The site on the Wadjet protein JetD C-terminal domain-containing protein, a bacterial target, poses a problem of mixed chemistry. Its helices present aliphatic and aromatic side chains with charged and polar groups close by, so a binder has to cover the greasy surface without leaving buried polar atoms unpaired. We start from a 69-residue minibinder with two helices. Nothing here has been tested at the bench: all structures and effects on binding are a model's predictions.

Target sequence: MVLDRGRDSRGLETVKQAYRRDRWTDQPDRVELWSEKGTIRGTLAPVLHNYGVTFRVMHGYGSATAVHDVATDSLRSEKPLTVFYVGDWDPSGLHMSEIDLPARVARYGGDVSIERVALTLEHVTFGDLPSFSADEKRRDPRHAWYVRHYGRRCWELDALSPVDLRATVEDSIRTRLDLPVWQRAEQAEQAERESLLTILNAWPGISRQAHE

Starting binder: MLTKAEAKLAIRLLRQLIRNTTAEIAELRDDDDDDDDDTSSDNARQIRANRRLLRMIRRFLRDVERGMA

This is the structural model for those sequences.
Amino acid sequence: MVLDRGRDSRGLETVKQAYRRDRWTDQPDRVELWSEKGTIRGTLAPVLHNYGVTFRVMHGYGSATAVHDVATDSLRSEKPLTVFYVGDWDPSGLHMSEIDLPARVARYGGDVSIERVALTLEHVTFGDLPSFSADEKRRDPRHAWYVRHYGRRCWELDALSPVDLRATVEDSIRTRLDLPVWQRAEQAEQAERESLLTILNAWPGISRQAHE
Amino acid sequence: MLTKAEAKLAIRLLRQLIRNTTAEIAELRDDDDDDDDDTSSDNARQIRANRRLLRMIRRFLRDVERGMA
């Protein structure tokens, strides 16, 4: 056991700052965010950390193990899971959120729902976002299906500003909160964080006061 | 000076923190097969930071547990 007073002091602050309570324990539902685009994790990190929401990347159609694990966990917890989906408005993105993932979660029997929250029909109809031609996606196996159902325009998720994307996701998460329960969990978390720091600062076995 | 009750609380909270940090590492590793080199590099840095945090938490936990024994 090597004690460094400077490192111990920085270590205690790090532990305090990292402490999180599972604030979803007493909520009626759980929430996760799924996307085909891993690059948005950095943009969404403040919202995801603030609400303790798991983020999953769904690469193509090969994410079967992740979906199975989520459905299994939903059954084990006996709580509904709402998945908010964030992705492009294009052949692969819409097929994944509207067809593939809903079918997979239904197949495994868990209480899981998939809700696309960005980009949505409202975003592409009223959002004044730049679009591109579906012809740029004609090699996507879903292209013919997409054009038939959605037309010939596509939109990239990146057309939505980081501020608007964060706001959309935060608003969606908040629709699933029992707010008084959430506020009580936040208070408990802060009290636990402060108690942990106070206890560890005063612990003589960790610092210098064991012999004083 | 800590009471037995305070030591037990610290142990409970440190164990919760271990669970949370372990889960975050697992989440970052599952995301690591993505299509972007920048995302993969950021995930690797976060995993390393979380592993350092785990070592620190476990050190504190051992110290508190020894003080109770």
């Amino acid at each position: 056991m090597v004690l460094d007073r400077g490192r111990d002091s920085r270590g205690l602050e790090t532990v305090k700052q990292a402490y999180r309570r599972d604030r979803w324990t007493d909520q009626p539902d759980r929430v996760e965010l799924w996307s085909e685009k891993g690059t948005i994790r950095g943009t969404l990190a403040p919202v995801l950390h603030n609400y303790g929401v798991t983020f999953r990347v769904m690469h193509g159609y090969g994410s079967a193990t992740a979906v199975h694990d989520v459905a299994t966990d939903s059954l084990r917890s006996e709580k509904p899971l709402t998945v908010f989906y964030v992705g492009d408005w294009d052949p692969s993105g819409l097929h994944m959120s509207e067809i593939d993932l809903p079918a997979r979660v239904a197949r495994y029997g868990g209480d899981v729902s998939i809700e696309r929250v960005a980009l949505t029909l409202e975003h592409v109809t009223f959002g004044d976002l730049p679009s591109f031609s579906a012809d740029e996606k004609r090699r996507d196996p879903r292209h013919a299906w997409y054009v038939r159902h959605y037309g010939r325009r596509c939109w990239e998720l990146d057309a939505l500003s980081p501020v608007d994307l964060r706001a959309t996701v935060e608003d969606s998460i908040r629709t699933r909160l029992d707010l008084p329960v959430w506020q009580r969990a936040e208070q408990a978390e802060q009290a636990e964080r402060e108690s942990l720091l106070t206890i560890l600062n005063a612990w003589p076995g960790i610092s210098r006061q064991a012999h004083e | 000076m800590l009471t037995k009750a305070e030591a037990k609380l610290a142990i409970r909270l440190l164990r919760q923190l271990i669970r949370n940090t372990t889960a975050e590492i697992a989440e970052l590793r599952d995301d690591d097969d993505d299509d972007d080199d920048d995302t993969s590099s950021d995930n690797a840095r976060q995993i390393r930071a979380n592993r350092r945090l785990l070592r620190m938490i476990r050190r504190f936990l051992r110290d508190v547990e020894r003080g109770m024994a």

Each candidate carries substitutions in the binder and is compared with the parent, the best design so far.

## Candidate 1: positions 20 and 39

The predicted effect of p.Asn20Asp + p.Thr39Arg is negative. In the parent, Asn20 on helix 1 hydrogen-bonds to the backbone of target Arg20, while Thr39 on helix 2 grazes target Gly38 and Thr39. The variant cannot be placed reliably, so its contacts are unknown and neither substitution can be singled out.

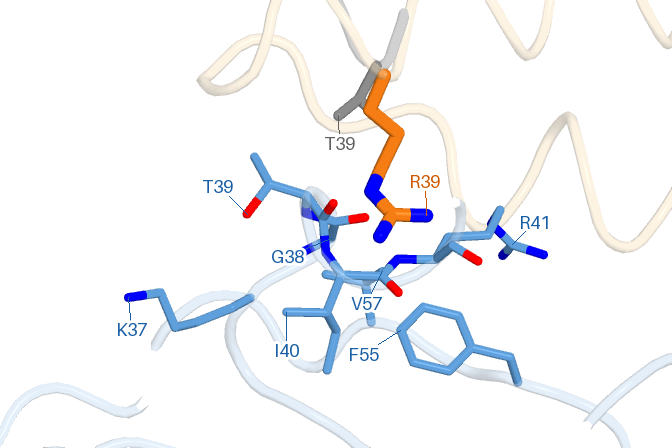
p.Thr39Arg, overlaid on the parent's pose, with the old side chain gray, the new one orange and target residues, including Gly38, Thr39 and Arg41, blue. Here and below, any dashes link polar atoms that lie close in one sampled model; a bond that most other predictions lack is treated as absent in the text.

## Candidate 2: positions 2 and 20

With p.Leu2Phe + p.Asn20Asp, the design is less likely to bind, by the model. The parent's Leu2 rests against target Ile199, Ala202 and Trp203, but the variant's position is again uncertain. Binder Asp20 is the shared suspect, since a carboxylate cannot donate a hydrogen bond as an amide can, although it is never tried alone.

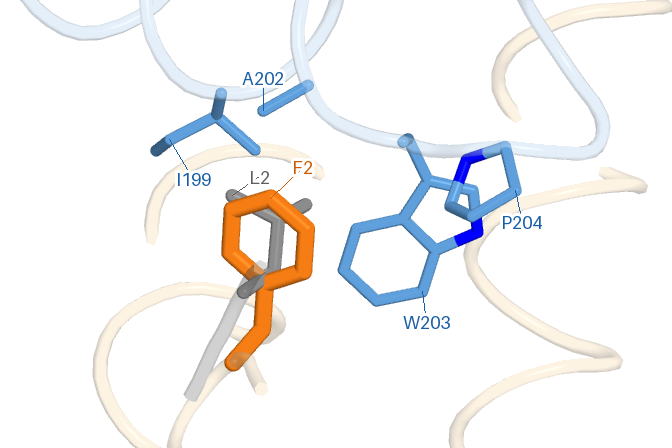
p.Leu2Phe beside target Ile199, Ala202 and Trp203.

## Candidate 3: position 20

p.Asn20Gln leaves predicted binding about the same, and the parent stays. The longer amide keeps the hydrogen bond to the backbone of target Arg20 and also leans against that residue, without evident benefit.

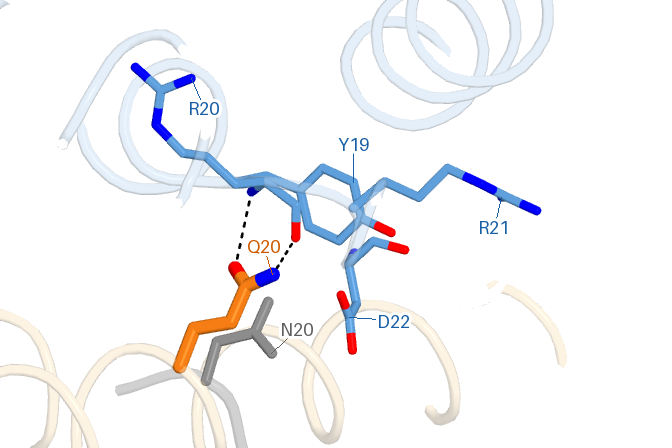
p.Asn20Gln beside target Tyr19, Arg20 and Arg21.

## Candidate 4: position 59

For p.Arg59His, the predicted effect is neutral. Binder Arg59, on helix 2, only brushes target Leu3, and histidine finds no lasting partner, so there seems little to lose here.

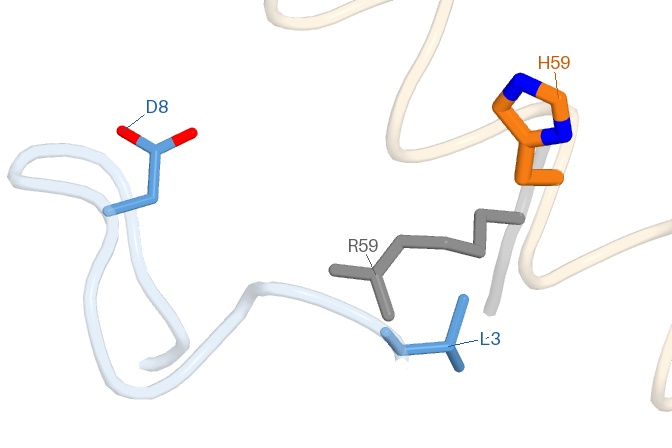
p.Arg59His with target Leu3 and Asp8.

## Candidate 5: position 13

p.Leu13Ala makes binding less likely in the model. Binder Leu13 reaches from helix 1 to target Tyr19, Glu192 and Leu196, and with alanine no dependable binding geometry emerges. A methyl group is probably too small to bridge these residues.

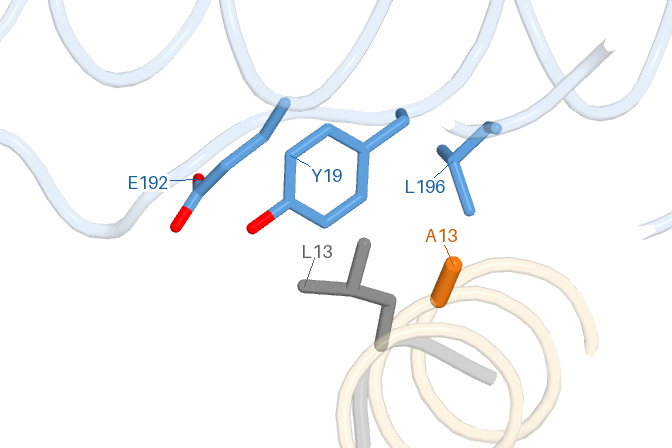
p.Leu13Ala among target Tyr19, Glu192 and Leu196.

## Candidate 6: positions 27 and 59

p.Glu27Gln + p.Arg59Gln is predicted to be neutral and is not kept. Binder Gln27 retains the contact with target Thr54 and adds hydrogen bonds to target Arg56 and the Phe55 backbone. Binder Gln59 skims target Arg5, while binder Phe60 gains target Gly6 and Arg7. The new polar bonds may merely repay the cost of displacing water.

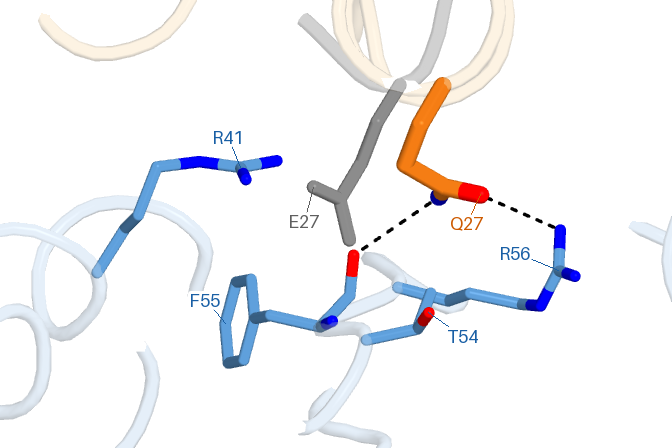
p.Glu27Gln with target Thr54, Phe55 and Arg56.

## Candidate 7: position 2

The predicted effect of p.Leu2Lys is positive, and this becomes the parent. In the binder's N-terminal loop, leucine touches target Ile199, Ala202 and Trp203, whereas lysine holds no persistent contact. Lysine suits an exposed terminus, but the contacts do not explain the gain.

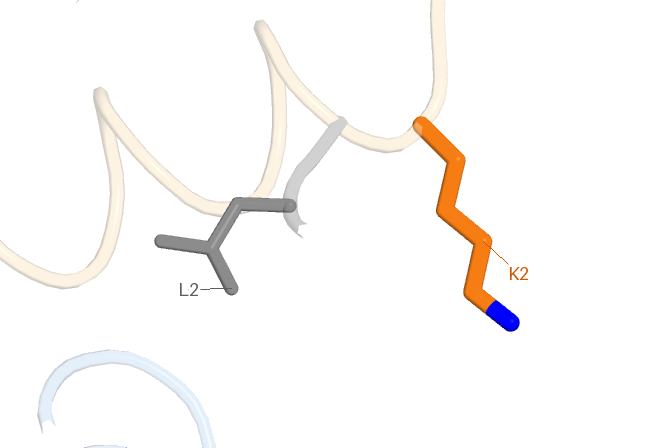
p.Leu2Lys, with the old binder overlaid on the new pose and no target residue near enough to draw.

## Candidate 8: positions 6 and 53

By the model, p.Glu6His + p.Leu53Ile is less likely to bind. Binder His6 lies against target Ile199 as glutamate does. The visible change is on helix 2, where binder residue 53 moves from target Ala18 to Thr14, and binder Met56 from target Val15 to Thr14. Isoleucine's β-branch may disturb this packing, though its effect is not isolated.

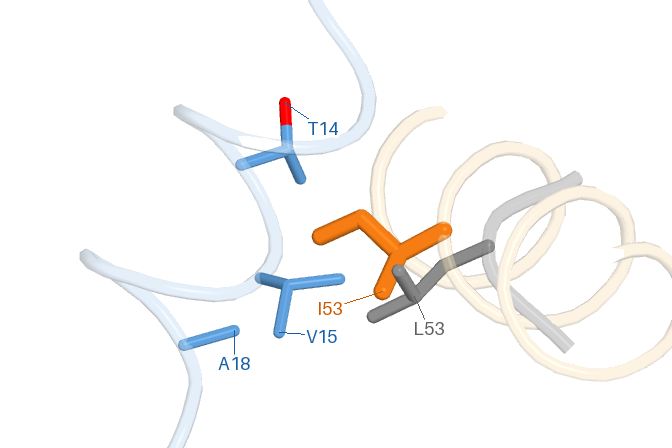
p.Leu53Ile facing target Thr14, Val15 and Ala18.

## Candidate 9: positions 42 and 60

p.Asp42Arg + p.Phe60Tyr has a positive predicted effect, and both are carried forward. Binder residue 42 has no stable target partner in either form. Binder Tyr60 keeps the ring against target Gly11, Leu12, Val15 and Leu200, trades Ile206 for Asp8, and hydrogen-bonds to the Leu12 backbone. Anchoring a packed ring this way is a plausible benefit, but the charge reversal at 42 could also contribute.

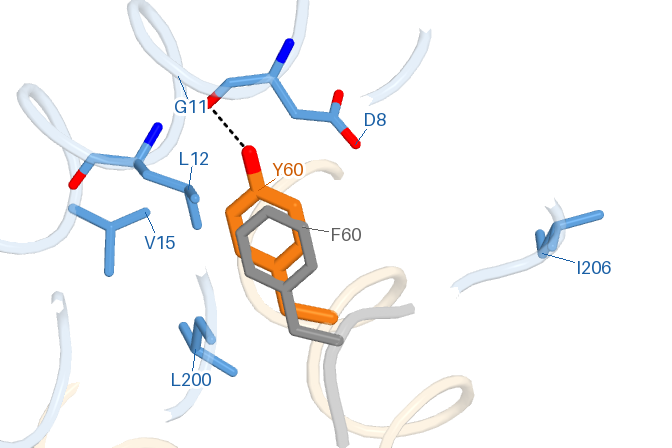
p.Phe60Tyr among target Asp8, Leu12, Val15 and Leu200.

## Candidate 10: position 9

For p.Leu9Arg, the predicted effect is negative. Binder Arg9 preserves leucine's contact with target Ile199 and adds a hydrogen bond to target Ser195. That bond may not compensate for putting a flexible, charged side chain against a hydrophobic one.

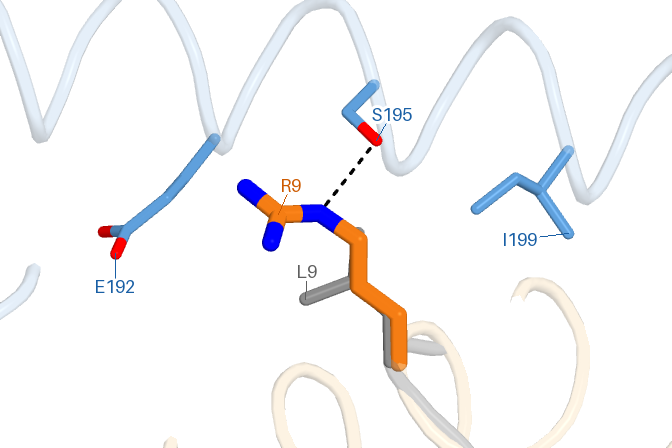
p.Leu9Arg beside target Glu192, Ser195 and Ile199.

## Candidate 11: positions 6 and 28

p.Glu6Leu + p.Leu28Ile is about as likely to bind as the parent, by the model. Binder residue 6 stays on target Ile199, while residue 28 lets go of target Arg41. Elsewhere, binder Arg59 and Asp63 pick up target Ser207, so gains and losses may cancel.

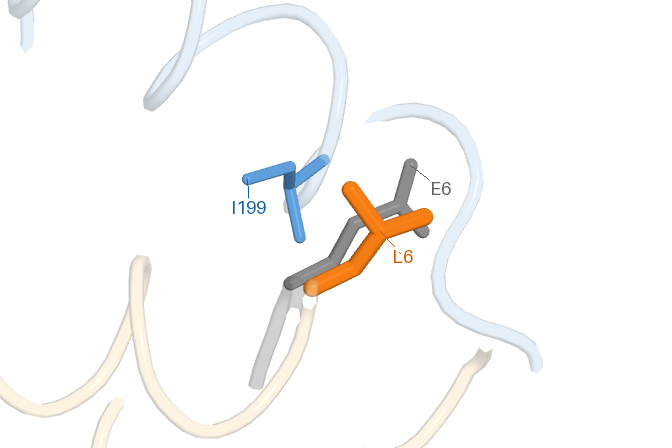
p.Glu6Leu next to target Ile199.

## Candidate 12: positions 33 and 53

The model finds p.Asp33Tyr + p.Leu53Ile less likely to bind. In the binder's loop, Tyr33 settles against target His59, which aspartate hardly reaches. However, binder Ile53 leaves target Val15 and Ala18 for Thr14, binder Met56 again slips from Val15 to Thr14, and binder Tyr60 loses its bond to the target backbone. The recurring rearrangement implicates Ile53, without proving it responsible.

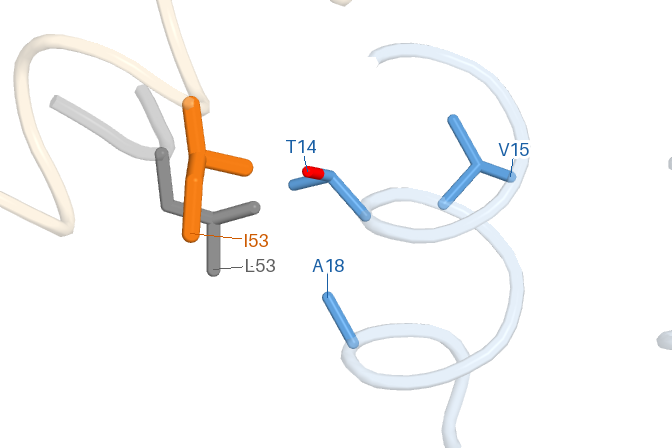
p.Leu53Ile with target Thr14, Val15 and Ala18.

## Candidate 13: position 17

p.Leu17Tyr has a strongly negative predicted effect. Like leucine, binder Tyr17 contacts target Val15, Ala18 and Tyr19, and it even hydrogen-bonds to the backbones of Val15 and Tyr19. But binder Gln16 exchanges packing on target Tyr19 for a hydrogen bond, and binder Asp34 and Tyr60 lose packing on target His59 and Gly11, respectively. The ring is probably too bulky for this spot and strains the wider interface.

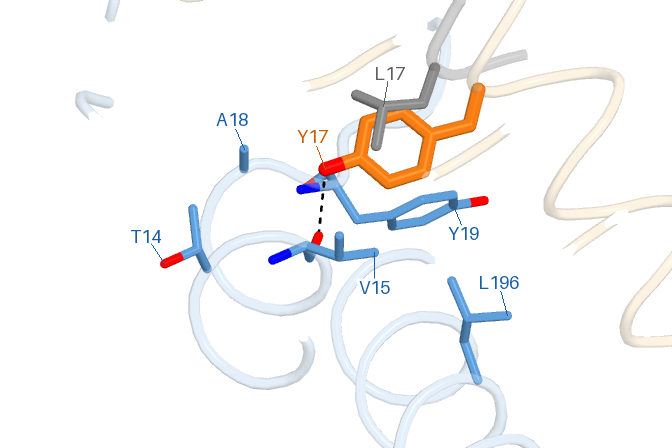
p.Leu17Tyr among target Val15, Ala18 and Tyr19.

## Candidate 14: positions 7 and 31

With p.Ala7Gly + p.Asp31Ile, the design is more likely to bind, by the model, and becomes the parent. At the end of helix 1, Ile31 gives up aspartate's salt bridge to target Arg41 but extends the packing from target Arg41 and Val57 to Gly38 and Phe55. Binder Glu24 takes over the salt bridge. Binder Gly7 loosens from target Trp203, and binder Ala10 leaves target Ile199. Hydrophobic coverage by Ile31 seems the likelier cause, though the substitutions are not separated.

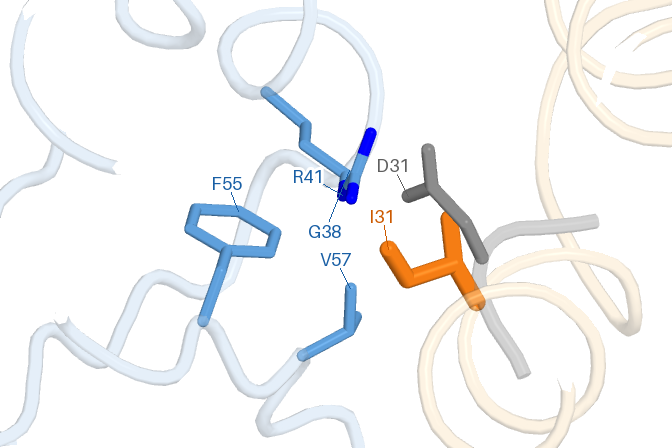
p.Asp31Ile against target Gly38, Arg41, Phe55 and Val57.

## Candidate 15: positions 59 and 64

p.Arg59His + p.Val64Tyr makes binding far less likely in the model. Binder His59 loses the contact that arginine now makes with target Ser207, and binder residue 64 moves from target Trp203 to Ile199. The whole binder shifts, taking its Leu14 off target Leu200 and its Glu27 off target Phe55. Histidine's earlier neutrality points toward tyrosine's bulk, but that result comes from a different parent.

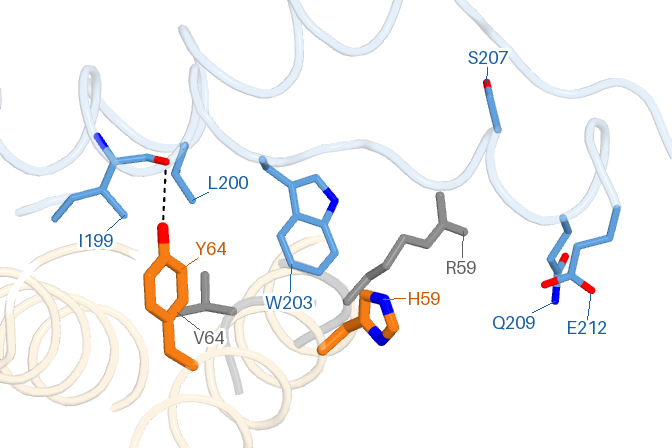
p.Arg59His + p.Val64Tyr with target Ile199, Trp203 and Ser207.

## Candidate 16: position 64

The predicted effect of p.Val64Ile is neutral. Binder Ile64 holds on to target Trp203 and reaches target Leu200, which binder Leu14 releases, while binder Ala10 regains target Ile199. The extra carbon appears to redistribute the packing without improving it.

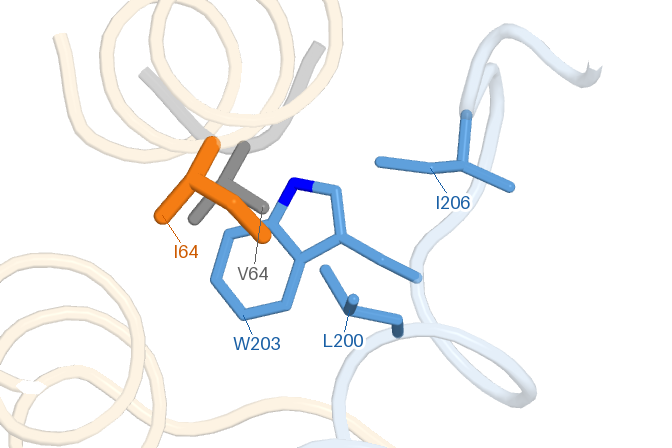
p.Val64Ile beside target Leu200, Trp203 and Ile206.

## Candidate 17: position 20

On the current parent, p.Asn20Gln again makes no clear predicted difference. Binder Gln20 keeps the bond to the target's Arg20 backbone and adds one to its Ala18 backbone, and binder Gln16 also bonds to Arg20. Either amide seems adequate.

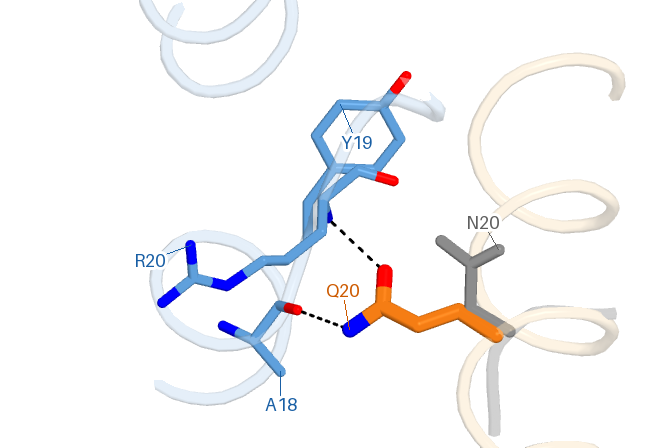
p.Asn20Gln with target Ala18, Tyr19 and Arg20.

## Candidate 18: position 39

p.Thr39Val leaves the modelled likelihood of binding essentially unchanged. The similarly shaped valine still touches target Thr39, suggesting that the binder's hydroxyl is dispensable. A new hydrogen bond from binder Tyr60 to target Asp8 brings no evident advantage.

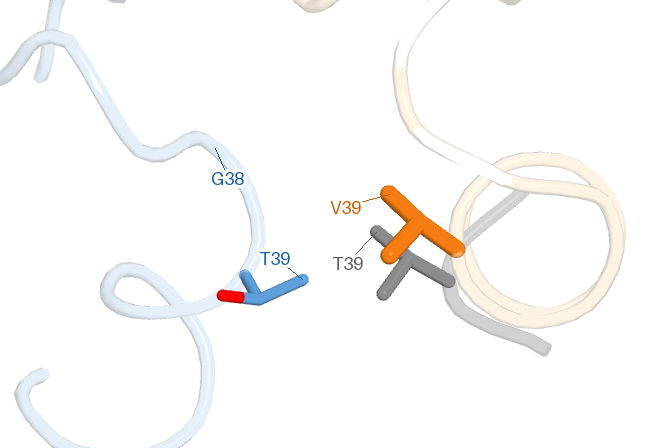
p.Thr39Val opposite target Gly38 and Thr39.

## What the predictions favor

The best design is candidate 14, which carries p.Leu2Lys + p.Ala7Gly + p.Asp31Ile + p.Asp42Arg + p.Phe60Tyr. By the model, it is far more likely to bind than the starting design, and its interface is predicted with confidence.

Final binder: MKTKAEGKLAIRLLRQLIRNTTAEIAELRDIDDDDDDDTSSRNARQIRANRRLLRMIRRYLRDVERGMA

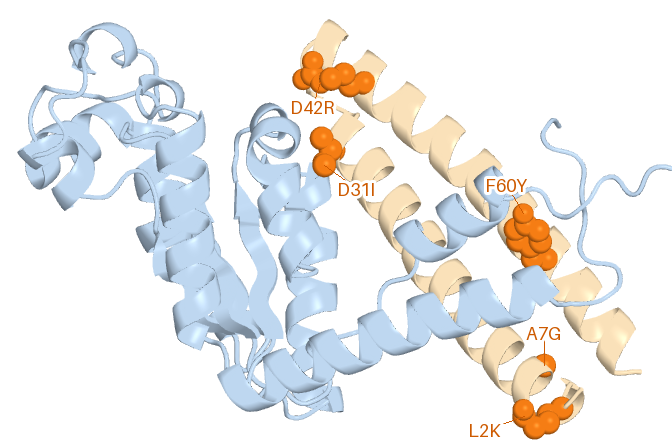
The final complex, with the target pale blue, the binder pale orange and side chains that differ from the start as orange spheres.

The predictions favor an aliphatic face on binder helix 1, with leucines 9, 13, 14 and 17 covering target Val15, Ala18, Tyr19, Leu196, Ile199 and Leu200. Further along, they favor an amide at binder position 20 for the target's Arg20 backbone. The best design also sets a hydrophobic Ile31 against target Phe55 and Val57, while its Glu24 and Glu27 pair with target Arg41.

On helix 2, the preferred pattern is leucine at 53 against target Ala18, tyrosine at 60 bonded to the target's Leu12 backbone, and valine or isoleucine at 64 against target Trp203. At binder position 2, lysine is preferred to leucine.

The predictions argue against arginine at binder position 9, alanine at 13 and especially tyrosine at 17. Less certainly, because they appear only in paired substitutions, binder Asp20, Ile53 and Tyr64 are also best avoided. Side-chain size and shape seem a better guide here than added hydrogen bonds, which often bring no predicted gain.